# Designing a nanobody against a LigA subunit domain-containing protein

The target is the extradiol ring-cleavage dioxygenase LigAB LigA subunit domain-containing protein from Burkholderiaceae.

Target sequence, possibly a single domain: MAASLDDMALSDEERGKLKALGVSTPFALLSMRRASTEAFDAHIGSARADTIAAQAETLLTDEERDRLSRPAPRLGSLGARLPRKPK

Starting nanobody, numbered sequentially along the chain: QVQLQESGGGLVQAGGSLRLSCAASEHDGPLLVSGWFRQAPGKEREFVAAIYSFGGSTYYADSVKGRFTISRDNAKRTQYLQMSSLKPEDTAVYYCAADDWVGRPDDPDDYRYWGQGTQVTVSS

In silico complex, binder last:
Amino acid sequence: MAASLDDMALSDEERGKLKALGVSTPFALLSMRRASTEAFDAHIGSARADTIAAQAETLLTDEERDRLSRPAPRLGSLGARLPRKPK
Amino acid sequence: QVQLQESGGGLVQAGGSLRLSCAASEHDGPLLVSGWFRQAPGKEREFVAAIYSFGGSTYYADSVKGRFTISRDNAKRTQYLQMSSLKPEDTAVYYCAADDWVGRPDDPDDYRYWGQGTQVTVSS
């Protein structure tokens, strides 16, 4: 069974910030942070971002951990376009 | 877990328009990325368009830029592909896809959930 944000120690403000990004699971949280680290940390709170991510990592299934071990493109700023194929 | 249901396909004359819809089930909450792919007979599945839940960022294959528009209705958990200026080469089965994985929007391996497909046929 996949974990939810309810399994994490988050403030109401932090839960609201994650909802605004469409993040509803630890896996989605880590996926987004990897893709756009600076923007994610600025959005959620730089002082809390590492702690929140560490919590999420403890809640991953083996399948989710394996997926996150694969290379992934970075998005830069939240909502930035991904590059097309390299030229 | 998540179930995707396409609708809106059909037969249309070249130059015409169609609007495809893809509704997601409510089982797993919001999905972070939604996309459309298509596959013509004897060809590989190709990327068409994608939209992220955050920021509204959209991505399009070069072959459809300016003619197709992807959008999302968050309240209905539905994404749309508005197709205009259709050409016979747009004939294909169109698949919607989605995931919580923030990966490459144009890589089908980065999407776990897929619809069954809807046929779009553009006659000349």

All structures and binding effects here are computed estimates, and only experiments could confirm them.

1. P105, in the binder's CDR3 loop, rests against target L82. What does P105→V do to the starting design? Result: Predicted affinity is much lower, and the variant has no reliable placement on the target. Valine is also nonpolar, so the loss may come from giving up the restraint that proline's ring places on the backbone. The starting design remains the running best.

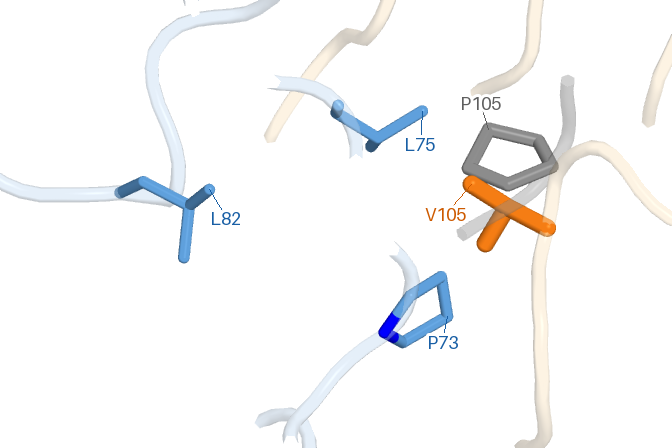
P105→V near target P73, L75 and L82, with the old side chain gray, the new one orange and target residues blue. The close-ups each come from a single predicted structure, whose polar contacts are dashed; the discussion ignores those that don't recur across predictions.

2. In CDR3, D100 touches target F27 and A28, while V102 contacts target S31, M32 and A35 and hydrogen-bonds to S31 through its backbone. How does D100→E + V102→F fare? Result: The pair is computed to be strongly unfavorable, leaving no well-defined complex. Both side chains grow and may crowd the target helix, though their separate effects are unknown.

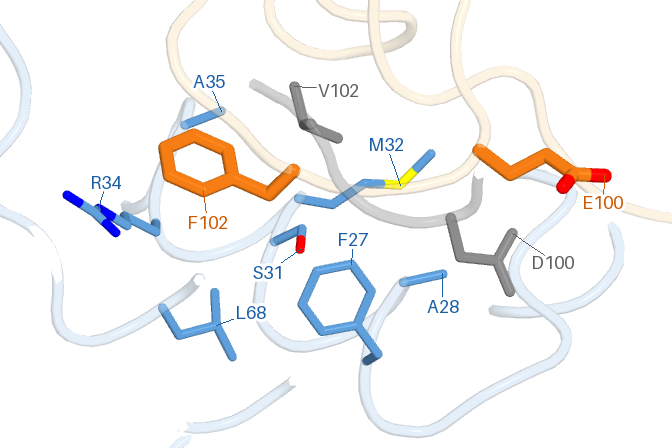
D100→E + V102→F beside target F27, A28, S31, M32 and A35.

3. G56 in CDR2 has no consistent target partner, and R104 in CDR3 touches target P73. What follows from G56→V + R104→Y? Result: Predicted affinity is higher, and both substitutions enter the running best. V56 still lacks a steady contact, but Y104 lies against target A72, P73, R84, K85 and P86. Binder S57 and Y59 gain hydrogen bonds to the target's A80 backbone and R84, respectively, while binder V102 loses target M32 and L75. An aromatic ring plausibly suits this proline-rich loop, although the trial cannot assign the gain to either substitution alone.

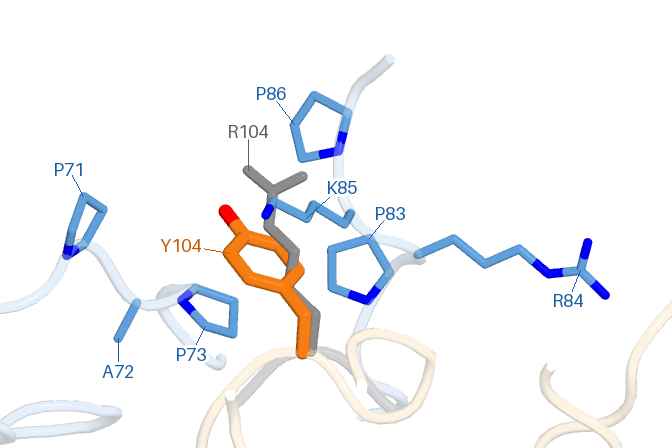
R104→Y among target A72, P73, R84, K85 and P86.

4. Binder Y104 now spans two stretches of the target loop, A72–P73 and R84–P86. What is the effect of Y104→T? Result: This substitution is predicted to be very harmful, and the binding geometry becomes uncertain. Threonine keeps a hydroxyl group but probably lacks the reach and broad surface needed to meet both stretches.

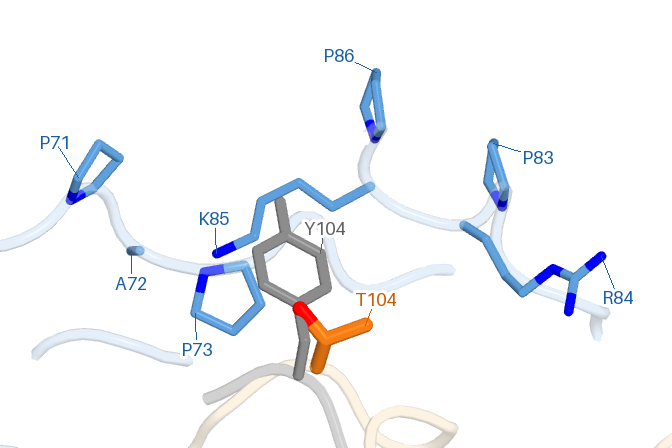
Y104→T with target A72, P73 and P83 through P86.

5. Binder V102 sits against target S31 and A35. D110, also in CDR3, forms a salt bridge with target R70 and a backbone hydrogen bond to target R67. How does V102→H + D110→Q compare with the running best? Result: Predicted affinity is far lower, with no dependable bound arrangement. Histidine may be too bulky or polar for the helix face, and glutamine cannot form a salt bridge, but neither change is tested alone.

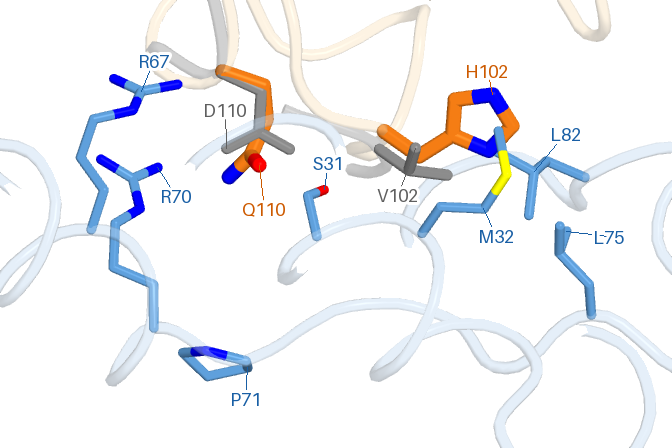
V102→H + D110→Q overlaid on the earlier design's pose, near target S31, M32, R67 and R70.

6. L32 in CDR1 nestles among target G22, V23, A28 and M32. What happens with L32→R? Result: The change is computed to be highly unfavorable, and the nanobody cannot be placed with confidence. This target patch is largely nonpolar, so it likely offers little to compensate for burying arginine's charge.

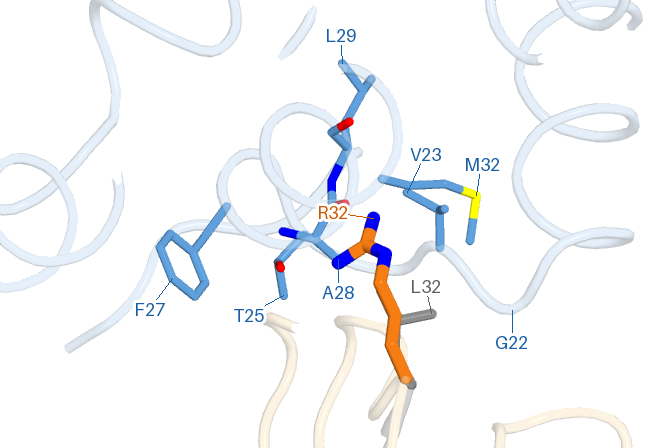
L32→R overlaid on the earlier design's pose, among target G22, V23, A28 and M32.

7. D28 in CDR1 only grazes target S4, and G103 in CDR3 only grazes target P73. What does D28→T + G103→A do? Result: Together they are predicted to be very harmful, and no clear binding mode emerges. Such light contacts do not explain the loss. A change in loop shape is possible, since glycine allows backbone angles that alanine disfavors, but either substitution could be responsible.

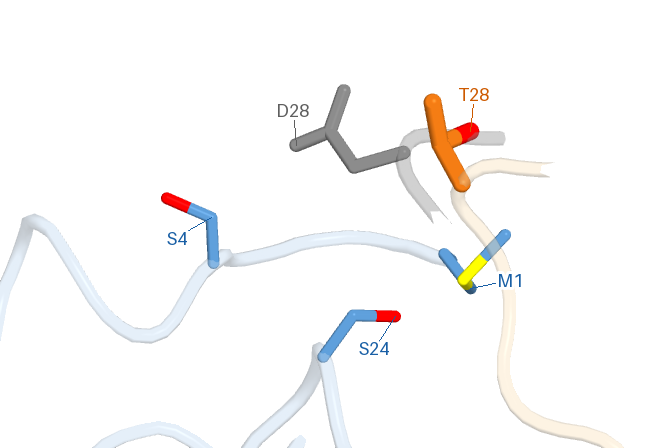
D28→T near target M1, S4 and S24.

8. W101 in CDR3 lies among target F27, S31, R67, L68 and A72. How does the design respond to W101→I? Result: Predicted affinity is lower. I101 retains target F27, R67 and L68 but loses S31 and A72. Hydrogen bonds from binder S57 and D106 to the target backbone at G79 and K85 also disappear. Isoleucine appears to supply some of the hydrophobic contact without filling the space as tryptophan does.

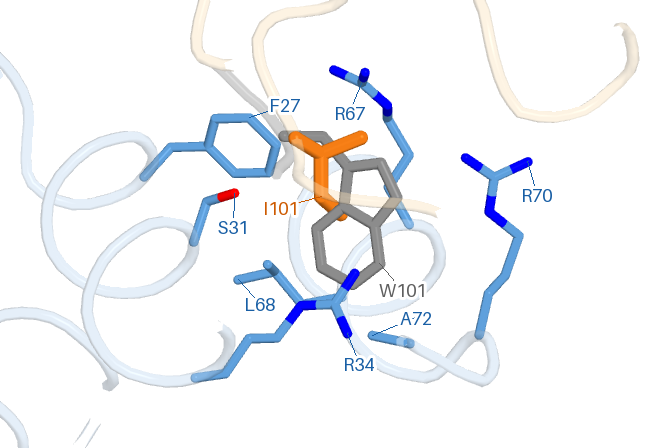
W101→I among target F27, S31, R67, L68 and A72.

9. Binder D110 pairs with the charge of target R70 and hydrogen-bonds through its backbone to target R67. What comes of D110→S? Result: Predicted affinity is much higher, and S110 joins the running best. The backbone bond survives, while the salt bridge goes. In CDR2, V56 and Y59 gain contact with target R81, and T58 makes a backbone hydrogen bond to it. Binder F54 loses target L75, and binder S57 loses its bonds to target G79 and A80. The local contacts do not explain the gain, but serine may let the nanobody settle differently against the target loop.

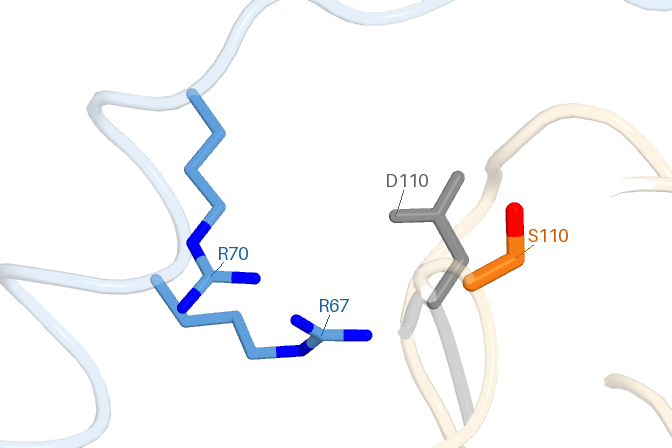
D110→S beside target R67 and R70.

10. In the running best, W101 contacts target F27, R67, R70, P71 and A72. Where does W101→Y leave the design? Result: The substitution is computed to be unfavorable. Y101 touches target F27, R34, R67 and L68 and hydrogen-bonds to the R67 backbone, but no longer reaches R70 through A72. Elsewhere the changes are mixed: binder V102, for example, gains a backbone bond to target R34, while binder V56 loses target R81. As with isoleucine, the likely shortfall is the loss of tryptophan's broad double ring.

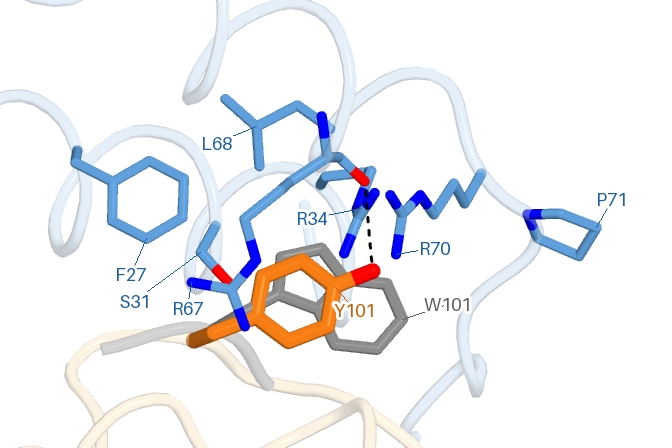
W101→Y among target F27, R34, R67, L68, R70 and P71.

11. Binder Y104 meets target P73 and P83 through P86, and the backbone of binder S110 bonds to target R67. What is the effect of Y104→D + S110→D? Result: The combination is predicted to be very harmful and gives no trustworthy complex. Restoring D110 undoes the favorable substitution of trial 9. However, the earlier design with D110 and Y104 does have a defined interface, which suggests that a short, charged aspartate is also a poor replacement for the ring.

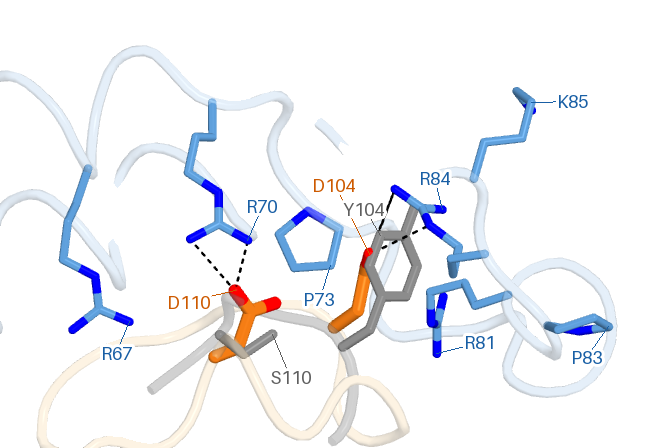
Y104→D + S110→D with target R67, R70, P73, P83, R84 and K85.

12. Y59 in CDR2 leans on target R81 and L82 and hydrogen-bonds to the L82 backbone. Binder G103 lightly brushes target P73 and L82. How does Y59→R + G103→E fare? Result: Predicted affinity is much lower, and the bound position is unresolved. Arginine would bring positive charge close to target R81 and R84, while glutamate could crowd or reshape CDR3. Either effect might account for the loss.

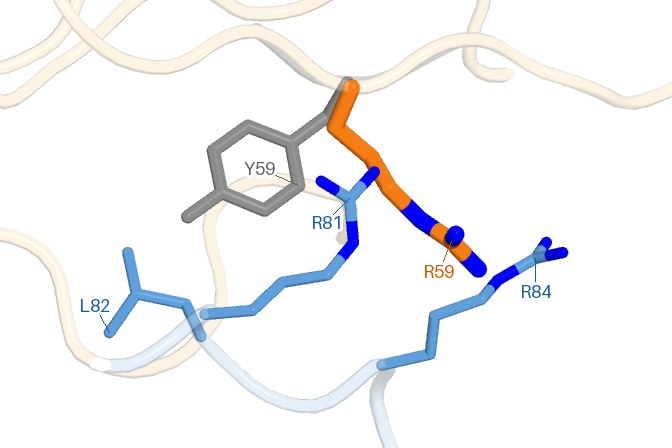
Y59→R overlaid on the earlier design's pose, beside target R81, L82 and R84.

13. P30 in CDR1 makes only glancing contact with target G22 and S24. What follows from P30→R? Result: It is computed to be strongly unfavorable, with no settled orientation on the target. The contacts say little about why. Proline may hold CDR1 in a useful shape, or the long, charged arginine may fit poorly here.

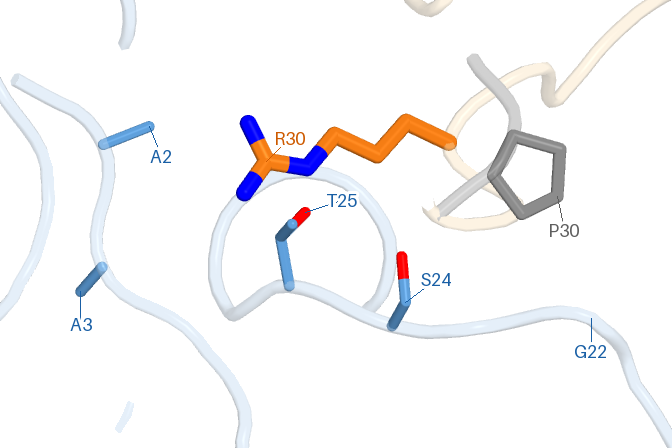
P30→R near target A2, A3, G22, S24 and T25.

14. The ring of binder Y104 lies along target P73 and P83 through P86. What does Y104→G do? Result: Removing the side chain is predicted to be very harmful, and the modelled complex is unreliable. Together with the threonine and aspartate variants, this suggests that the position needs a large side chain to reach across the target loop.

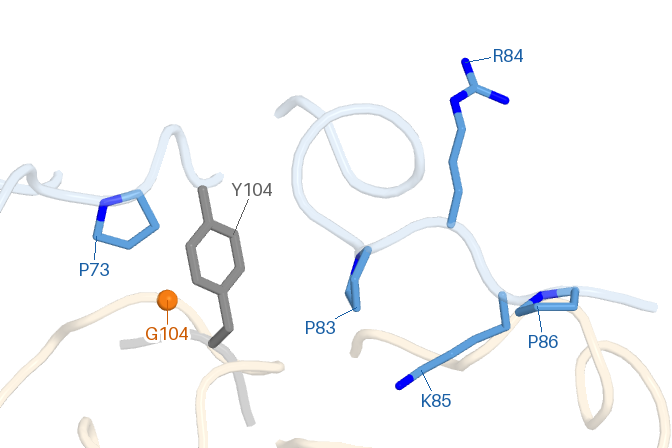
Y104→G with target P73 and P83 through P86.

15. D106 in CDR3 lies against target R84, forms a salt bridge with it and hydrogen-bonds to the target's K85 backbone. How does D106→F compare? Result: Predicted affinity is far lower, and no convincing placement is found. Phenylalanine's side chain can make neither polar interaction, so this basic stretch of the target probably prefers a carboxylate to added hydrophobic surface.

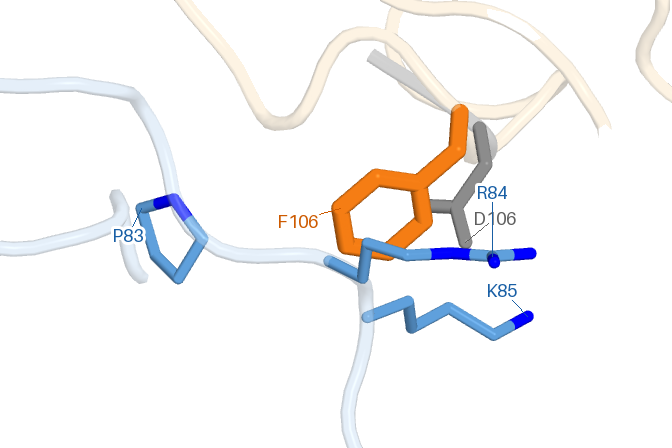
D106→F overlaid on the earlier design's pose, next to target P83, R84 and K85.

16. H27 in CDR1 just skims target S24. Binder D100 hydrogen-bonds to target T25 and touches target F27 and A28. What happens with H27→S + D100→L? Result: The pair is computed to be highly unfavorable, leaving the interface undefined. Leucine's side chain cannot hydrogen-bond to target T25, which is a plausible cause, although a contribution from H27→S cannot be excluded.

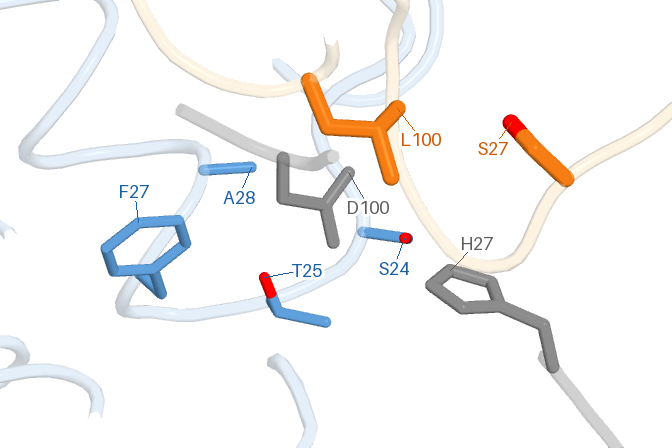
H27→S + D100→L near target S24, T25, F27 and A28.

17. G29 in CDR1 has only marginal contact with target S24. What is the effect of G29→S? Result: The substitution is predicted to be helpful and is carried into the running best. S29 itself still only brushes target S24, but neighboring binder P30 gains a backbone hydrogen bond to that residue. Binder D109 loses its backbone bond to target R67. The benefit may be indirect, with serine favoring a CDR1 shape that presents its backbone to the target.

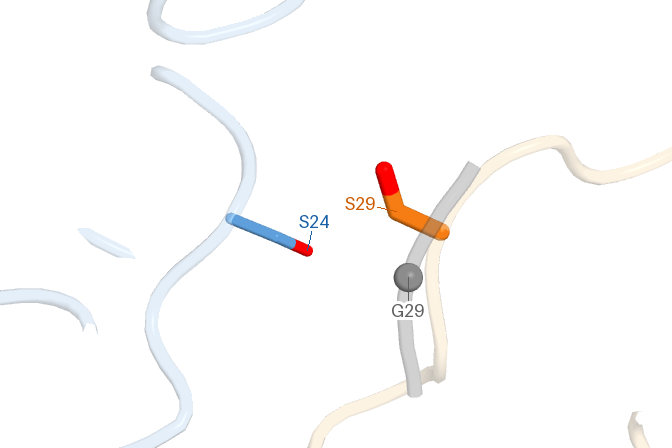
G29→S beside target S24.

18. Binder D100 holds its hydrogen bond to target T25 and its contacts with target F27 and A28. How does the design respond to D100→R? Result: Predicted affinity is much lower, without a credible bound structure. Arginine reverses the charge and adds considerable length. A site suited to a short hydrogen-bond acceptor would explain this, and would also fit the paired trials containing glutamate and leucine.

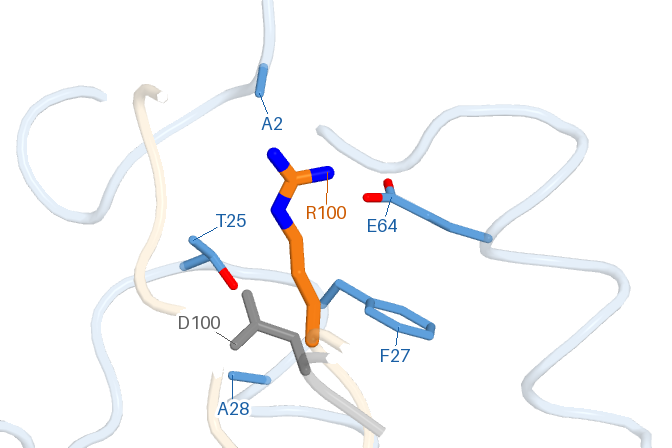
D100→R overlaid on the earlier design's pose, near target T25, F27, A28 and E64.

19. D99 in CDR3 forms a salt bridge with target R67. What comes of D99→E? Result: Although it preserves the charge, the substitution is predicted to be very harmful, and the nanobody's position becomes uncertain. The extra methylene group may misplace the carboxylate or disturb the base of CDR3.

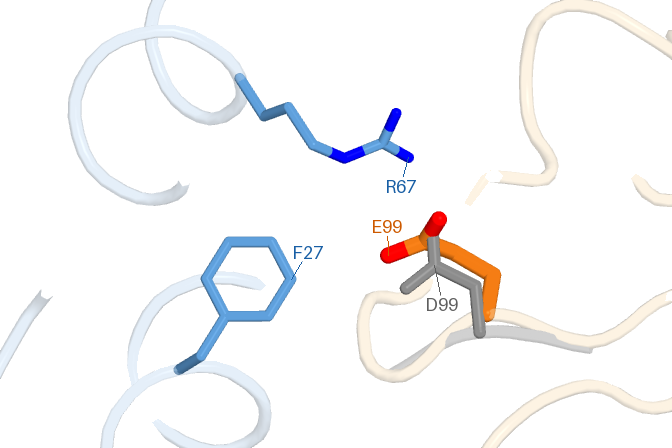
D99→E overlaid on the earlier design's pose, beside target F27 and R67.

The best design overall comes from trial 17 and carries G29→S + G56→V + R104→Y + D110→S. Its predicted affinity is much higher than that of the starting design, and its interface is modelled with confidence.

Final sequence: QVQLQESGGGLVQAGGSLRLSCAASEHDSPLLVSGWFRQAPGKEREFVAAIYSFGVSTYYADSVKGRFTISRDNAKRTQYLQMSSLKPEDTAVYYCAADDWVGYPDDPDSYRYWGQGTQVTVSS

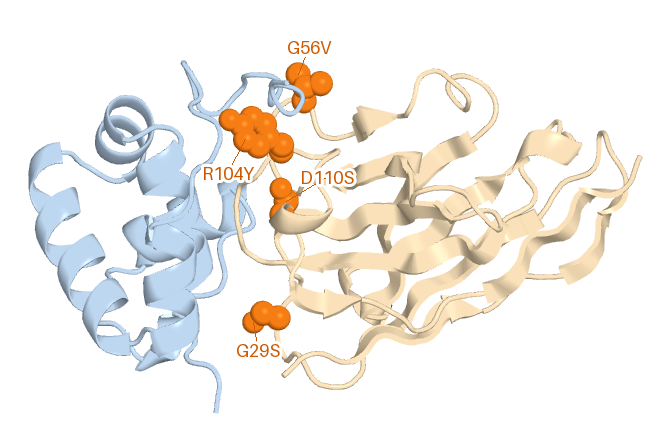
The whole final complex, with the target pale blue, the binder pale orange and the side chains that differ from the start as orange spheres.

Against the target's helices, the predictions favor closely fitted side chains. Binder W101 spans target F27, R67 and the adjoining loop, and is preferred to both isoleucine and tyrosine. Nonpolar L32 and compact V102 on the binder cover the surface around target A28, S31, M32 and A35. Short aspartates are favored at binder positions 99 and 100, where they meet target R67 and T25, respectively.

Along the target's proline-rich, basic loop, the predictions favor aromatic and acidic partners. Binder Y104 bridges target P73 and P83 through P86, binder Y59 meets target R81 and L82, and binder D106 pairs with target R84. Binder V56 and D107 also contact this loop, though neither is tested alone. Serine is preferred at binder positions 29 and 110, apparently for indirect reasons, and at 110 even at the cost of a salt bridge.

The predictions argue against shrinking binder W101 or Y104, lengthening D99, placing arginine at 32 or 100, or trading D106 for a hydrophobic ring. They also favor keeping binder P30 and P105, which touch the target only modestly but may shape the loops that carry the interface.